Side-chain recognition between a minibinder and a bacterial DUF4143 protein

The target, a bacterial DUF4143 domain-containing protein, poses a problem of mixed chemistry. Its site spans strands, helices and loops, with hydrocarbon side chains lying among charges and backbone amides. A partner must cover nonpolar surface while compensating the polar groups it takes out of water.

The target sequence is: MMTCLAYCQERAKEFSCARQLVITLSDEEHCELDVFMLIDNQLALCIECKSGEYRQDIDRYVSLRKRLGLTGKKLVMCVAGLSDEHARGLTAMYDLTFVSEQGLLPHLRTLF

The starting minibinder, of 86 residues, is: QHHIVRVNGTLRLRAKGAPPSAKPLILTLRLVIDLSLVNDLPEGFDPDSEDDARRVARRDALRFLERLAAYLSSIYDADITVEVPN

Computed backbone of the complex, before any changes:
């Protein structure tokens, strides 16, 4: 994670970051985000890292993405042990971006 | 060491034109501020001081939440207030 944060910080003119964010809307269940970045007052980027069961959470994170006005590339589910093929399939199926641990930094590079 | 500080925050969103009695949309946030990522530490900052760490973390949490509020205001046609206790 620190390598990904350093990458984004180095490319930003203005960079704000919250770690291990728990965010709750008043009428919804909370969501946990490993990272929430605000870059150059224009790019909002959310990353959640999962090491276990994640499929029951997908609908909550899709809802959060929409409520925050984010495109699918800007809310990222990074799943431990996920193959790149499986990540591409999930990304095509849902309105979120799924990456393997190794795919996280390459994905972030596409956003700059 | 005082590198990681937890901060609570609240955003209250009120749609423009809503009556005063309308309930706001409330975002409750718990944030972790990593002081190793802070570029503008105040003059005289003591890295061994818990009070200094909390003060800087609160300042940076407010900065993040104010920027988030500005972003959300561009998405919603709403007035947003930011609160960080203590």
């Amino acid at each position: 994670m620190m390598t990904c944060l350093a990458y984004c910080q180095e490319r930003a003119k203005e960079f704000s970051c919250a770690r291990q964010l728990v965010i709750t809307l008043s009428d919804e269940e909370h969501c946990e985000l490993d990272v929430f970045m605000l870059i150059d007052n224009q790019l909002a980027l959310c990353i959640e890292c999962k090491s276990g069961e994640y499929r029951q959470d997908i609908d909550r994170y899709v809802s959060l993405r929409k409520r925050l006005g984010l495109t699918g590339k800007k809310l990222v589910m990074c799943v431990a042990g996920l193959s790149d093929e499986h990540a591409r399939g999930l990304t095509a199926m849902y309105d979120l971006t799924f990456v393997s641990e190794q795919g996280l930094l390459p994905h972030l590079r596409t956003l700059f | 060491q005082h590198h990681i500080v937890r901060v609570n925050g609240t955003l209250r969103l009120r749609a423009k034109g809503a009556p005063p009695s309308a309930k706001p949309l409330i975002l409750t946030l718990r944030l972790v501020i990593d002081l190793s990522l802070v570029n503008d530490l105040p003059e005289g900052f003591d890295p061994d001081s818990e009070d200094d760490a909390r003060r800087v973390a609160r300042r940076d949490a407010l900065r993040f939440l104010e920027r988030l509020a500005a972003y959300l205001s561009s998405i919603y046609d709403a007035d947003i207030t930011v609160e960080v206790p203590n």

All structures and outcomes here are computed from models of the interface, and none is measured. Each design is made from, and compared with, the best so far, called the parent.

1. The mutation is R to I at position 30, in the binder's third strand, where arginine pairs its backbone with target V22 and rests against it. Where this mutation is made, predicted affinity is preserved. Isoleucine keeps both interactions, suggesting that neither needs the charge.

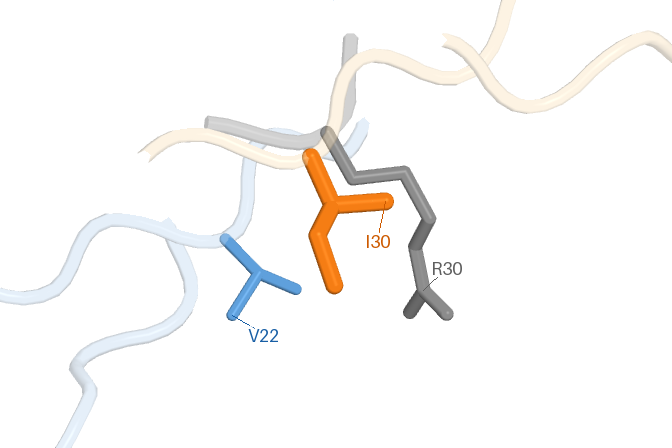
R to I at position 30 beside target V22, with the old side chain gray, the new one orange and the target blue. Dashes in these pictures mark polar contacts in a single prediction; a bond that most other predictions lack is treated as absent in the text.

2. This design combines R to K at position 30, R to M at 67 and Y to R at 76. The old residues contact target V22, S16 and the R67 backbone, respectively. After these mutations, the binder is expected to hold about as tightly as the parent. K30 keeps only its backbone pairing, while M67 trades a hydrogen bond for packing against target E14, S16 and L38. R76 retains its bond but brings like charge near target R67. Gains and losses may cancel.

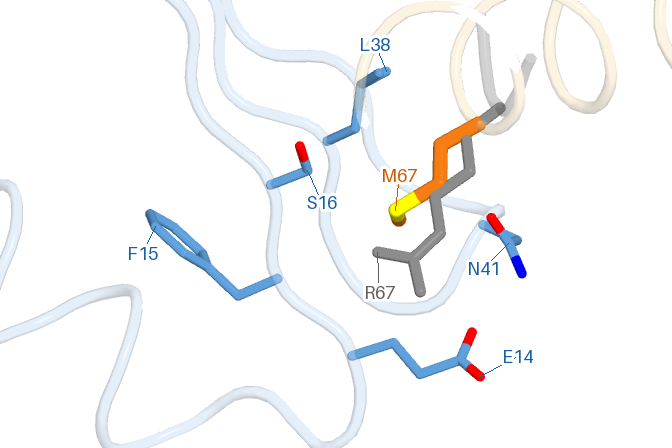
R to M at position 67, near target E14, S16 and L38.

3. The mutations are L to I at position 31, L to V at 68 and Y to F at 71. The leucines touch target A18 and L21, and F36 and L38, respectively; the tyrosine meets target A44 and hydrogen-bonds to the backbone of target L68 and G69. The computed effect is a looser hold. F71 packs more widely but lacks those bonds, I31 loses target A18, and V68 keeps its partners. The missing hydroxyl is a plausible cause, though it is not tested alone.

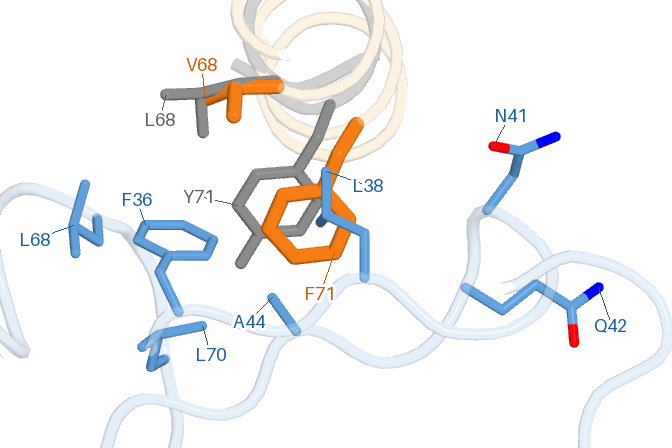
Y to F at position 71 and L to V at 68, near target F36, L38 and A44.

4. Here L becomes E at position 37, F becomes Y at 64 and R becomes Q at 67. Binder L37 has no steady partner, F64 covers target S16, C17, A18, F36 and L38, and binder R67 bonds to target S16. In this mutant, modelled binding is preserved. E37 forms a salt bridge with target R19, Y64 keeps most of the packing and bonds to the target F36 backbone, and Q67 retains its bond. Losses elsewhere, including pairing with target S26, may offset the additions.

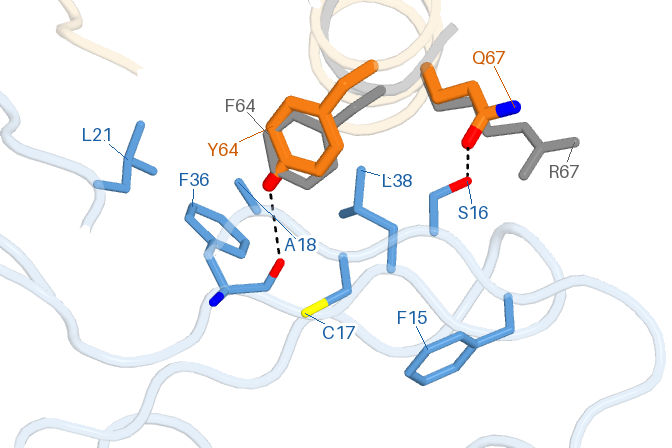
F to Y at position 64 and R to Q at 67, near target S16, A18 and F36.

5. The mutations are I to T at position 26, F to D at 64 and Y to Q at 71. Binder I26 pairs with target S26, while the two rings, both on the first helix, lie against target F36 and A44, respectively. The mutant is predicted to bind far less avidly than the parent. No reliable bound arrangement emerges. Removing both rings and presenting a carboxylate to a largely nonpolar patch is probably costly.

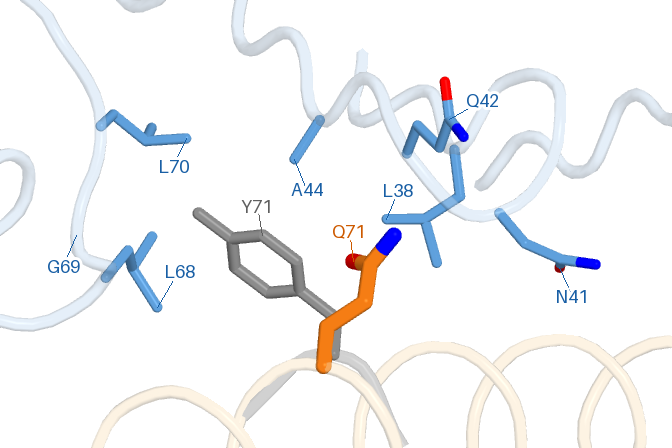
Y to Q at position 71, laid onto the parent's pose near target A44, L68 and G69.

6. The third strand takes L to I at position 27, L to T at 29 and V to D at 32. Binder L27 touches target L25, L29 touches target L21 and I23, and V32 pairs with target R19 and leans on Q20. With these mutations, predicted affinity climbs, and this design becomes the parent. I27 moves to target I23, T29 keeps only L21, and D32 retains valine's contacts. Aspartate may suit the nearby positive charge of target R19, but the contacts single out no cause.

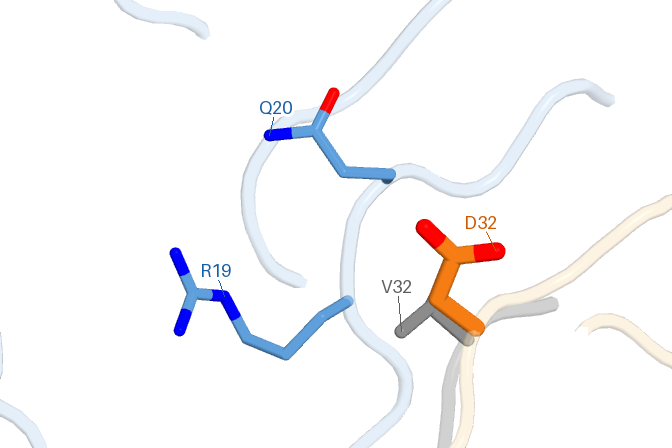
V to D at position 32, beside target R19 and Q20.

7. This design carries I to V at position 27, L to K at 68 and Y to P at 71, replacing residues that touch target I23, F36 and A44, respectively. After these mutations, the binder is expected to hold far more loosely than the parent. It cannot be placed with confidence. Proline may disrupt the helix as well as remove tyrosine's hydrogen bonds, and lysine is probably ill suited to burial.

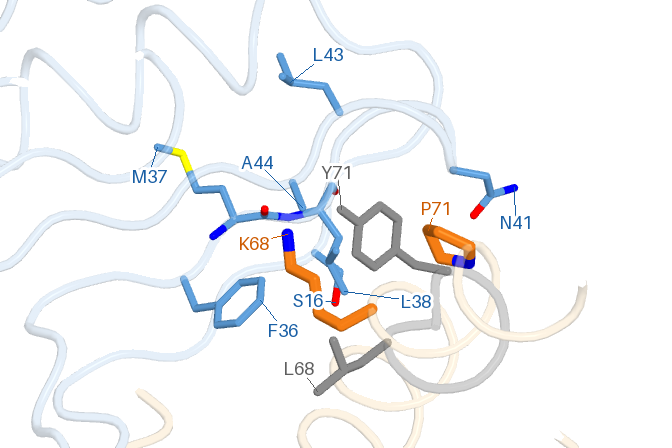
Y to P at position 71 and L to K at 68, laid onto the parent's pose near target F36, L38 and A44.

8. The mutations are T to Q at position 28, F to T at 64 and R to A at 67. Binder T28 pairs with target T24, F64 spans its patch around A18 and F36, and binder R67 contacts target F15 and S16. The computed hold is far looser. Q28 keeps the pairing, but T64 reaches only target S16 and A67 merely grazes the surface. Since position 67 accepts other residues in designs 2 and 4, the lost ring is the likeliest cause.

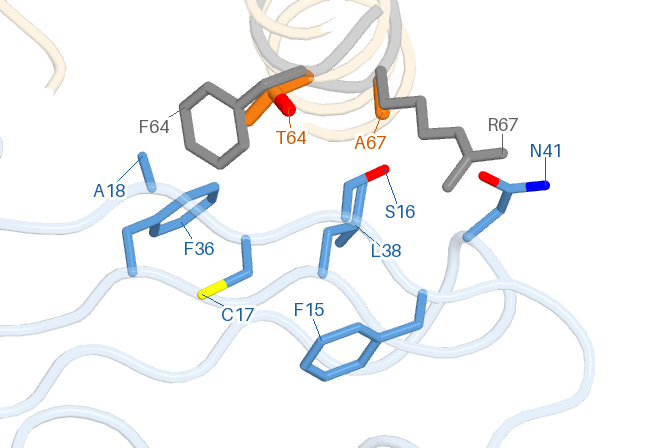
F to T at position 64 and R to A at 67, near target S16, F36 and L38.

9. Here L becomes S at position 25, R becomes H at 67 and L becomes Y at 68. The first skims target S26 and R67, the second contacts F15 and S16, and the third rests on F36. Modelled binding is greatly diminished. S25 has no lasting contact, H67 moves to target L38 and N41, and Y68 turns to target L68. Binder Y71 also leaves target A44, so the bulkier Y68 may be unseating the helix.

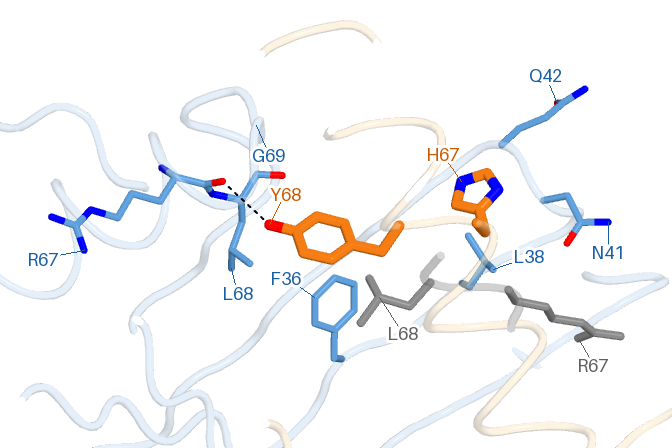
R to H at position 67 and L to Y at 68, near target F36, N41 and L68.

10. The mutation is Y to I at position 76, a loop residue that hydrogen-bonds to the backbone of target R67. The mutant is predicted to bind less avidly than the parent. Isoleucine only brushes that residue, and its lack of a side-chain donor probably explains the decline.

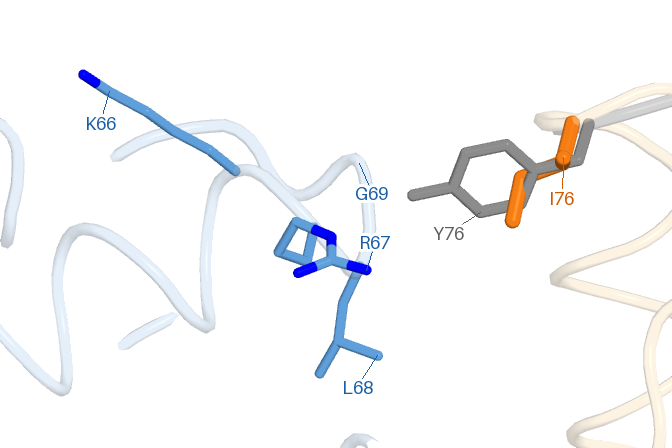
Y to I at position 76, near target R67.

11. D becomes E at position 32, where aspartate pairs with target R19 and lies against Q20. Where this mutation is made, computed affinity is essentially unchanged. Glutamate keeps both contacts, as valine does, consistent with a pairing that depends on the main chain.

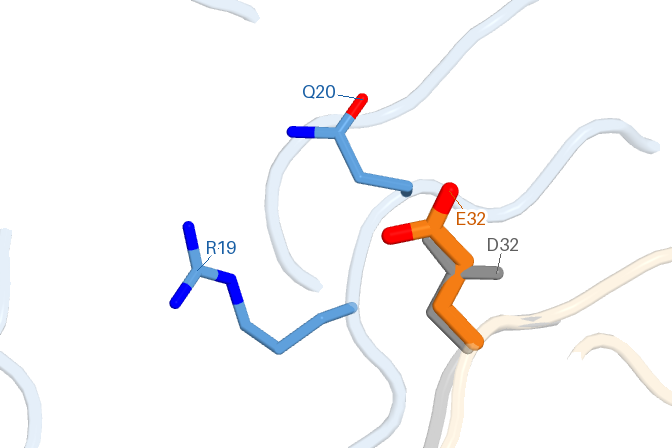
D to E at position 32, beside target R19 and Q20.

12. This design combines L to K at position 37, R to Q at 63 and F to R at 64. Binder L37 now touches target M2, R63 has no steady partner, and F64 fills its usual patch. After these mutations, the expected grip is far weaker than the parent's. No dependable complex is obtained. As in design 5, charge at position 64 is suspect, although the accompanying mutations may contribute.

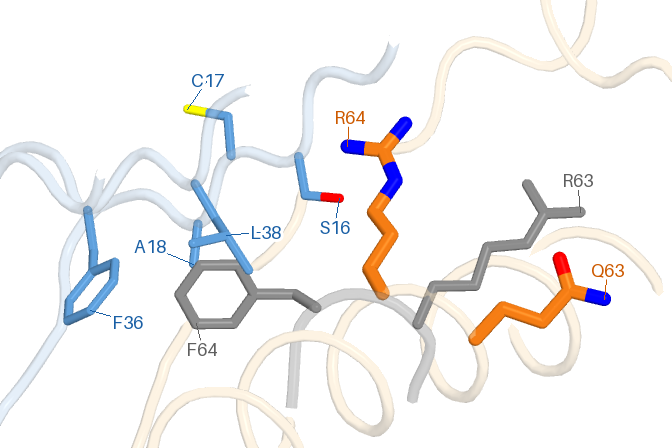
F to R at position 64 and R to Q at 63, laid onto the parent's pose near target S16, A18 and F36.

13. The mutation is L to Y at position 72, a helix residue resting on target L68. The predicted effect is a far looser hold. Tyrosine adds contact with target F36 and a bond to the target L68 backbone, but the binder shifts and loses its pairing with target V22, T24 and S26. The larger ring seems to pry the strands apart.

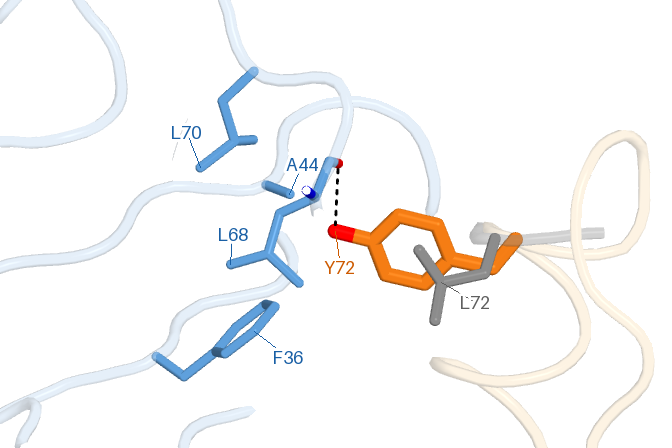
L to Y at position 72, near target F36 and L68.

14. R becomes L at position 63, a helix site without persistent target contact. In this mutant, modelled binding is preserved. Leucine scarcely reaches target S16, which suggests a peripheral position.

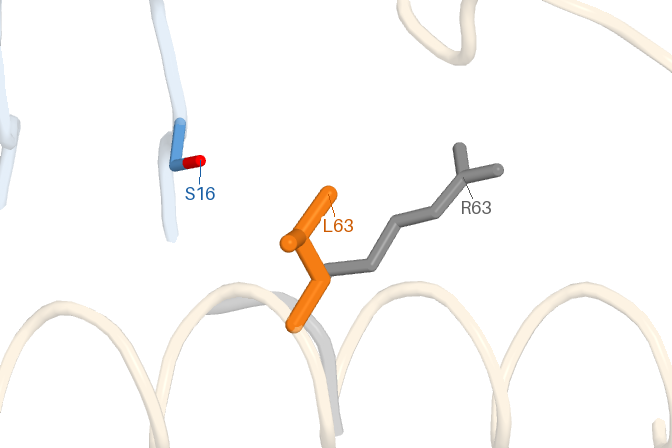
R to L at position 63, near target S16.

15. The mutation is L to M at position 25, where leucine only skims target S26 and R67. The mutant is expected to bind much as the parent does. Methionine makes the same glancing contacts and probably buries little more surface.

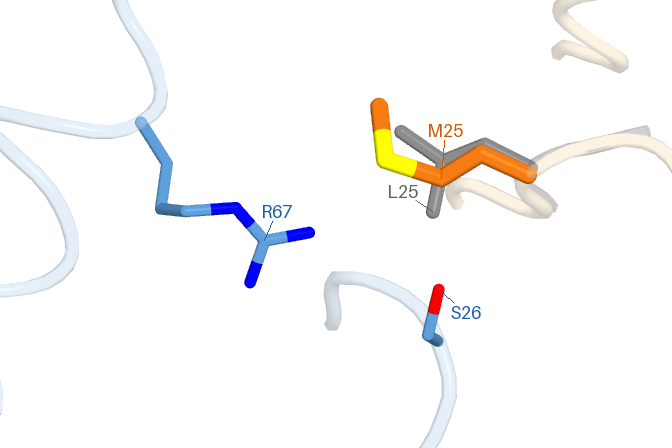
L to M at position 25, near target S26 and R67.

16. T becomes I at position 28, where threonine pairs its backbone with target T24. With this mutation, predicted affinity climbs, and the design becomes the parent. I28 packs against target L21 and I23, which binder T29 and I27 give up, and I27 takes over the pairing with target T24. The strand appears to slip locally by one residue, turning a branched hydrocarbon toward nonpolar surface.

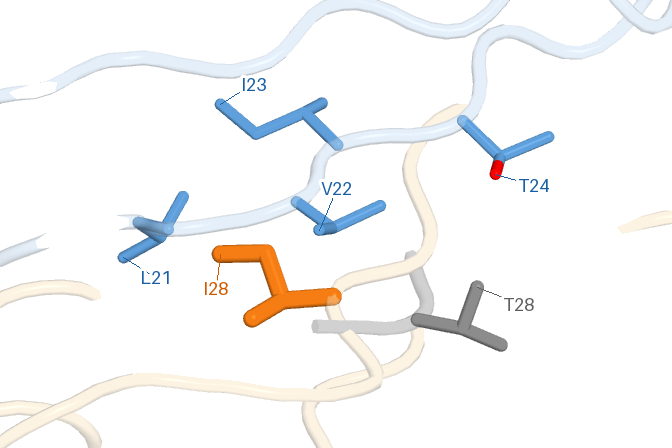
T to I at position 28, beside target L21, I23 and T24.

17. The mutations are K to T at position 23, L to Y at 25 and N to S at 39. Binder K23 forms a salt bridge with target E28, the backbone at 25 bonds to target S26 and R67, and N39 grazes target Q9. After these mutations, the binder is predicted to hold about as tightly as the parent, which is retained. The salt bridge and S26 pairing disappear while the other contacts persist, so those two links may contribute little.

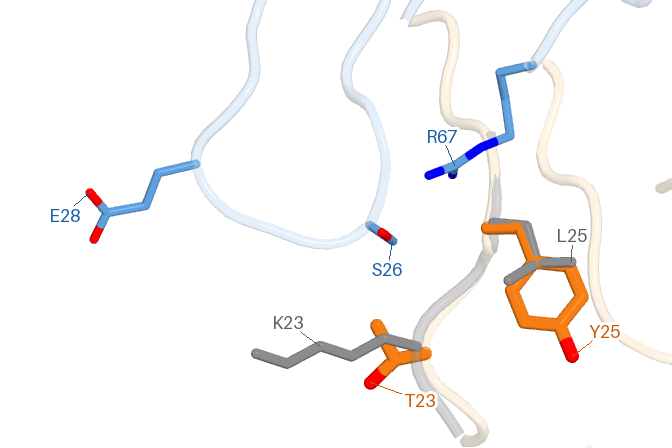
L to Y at position 25 and K to T at 23, near target S26, E28 and R67.

Design 16 is the best overall, carrying L to I at position 27, T to I at 28, L to T at 29 and V to D at 32. Its interface is modelled with confidence, and its predicted binding is far better than that of the start.

Its sequence is: QHHIVRVNGTLRLRAKGAPPSAKPLIIITRLDIDLSLVNDLPEGFDPDSEDDARRVARRDALRFLERLAAYLSSIYDADITVEVPN

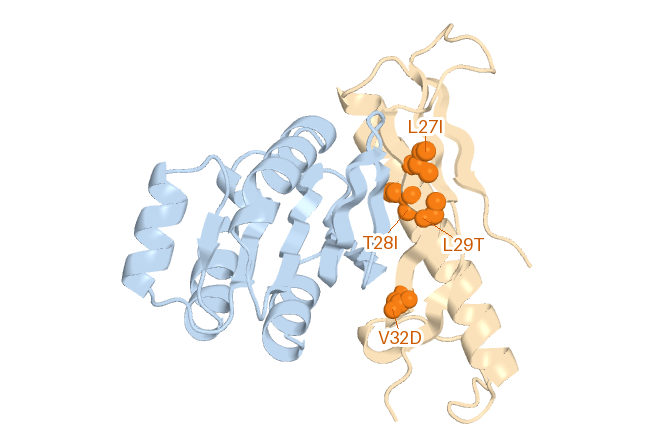
The final complex, with the target pale blue, the binder pale orange and side chains that differ from the start as orange spheres.

The predictions favor a binder that pairs a strand with target R19, V22 and T24 and lays a helix over the neighboring nonpolar surface. On the strand, they favor isoleucine at position 28, against target L21 and I23, with leucine retained at 31 and either acidic residue accepted at 32. On the helix, they favor an aromatic ring at 64, leucine-sized side chains at 68 and 72, and a tyrosine at 71 that can bond to the target backbone, though only position 72 among these is tested alone. Position 76 appears to want a hydrogen-bond donor, while 25, 30 and 63 allow some latitude. The models disfavor designs with a small or charged residue at 64, lysine or tyrosine at 68, loss of the tyrosine at 71, or added bulk at 72, where new local contacts come at the expense of strand pairing.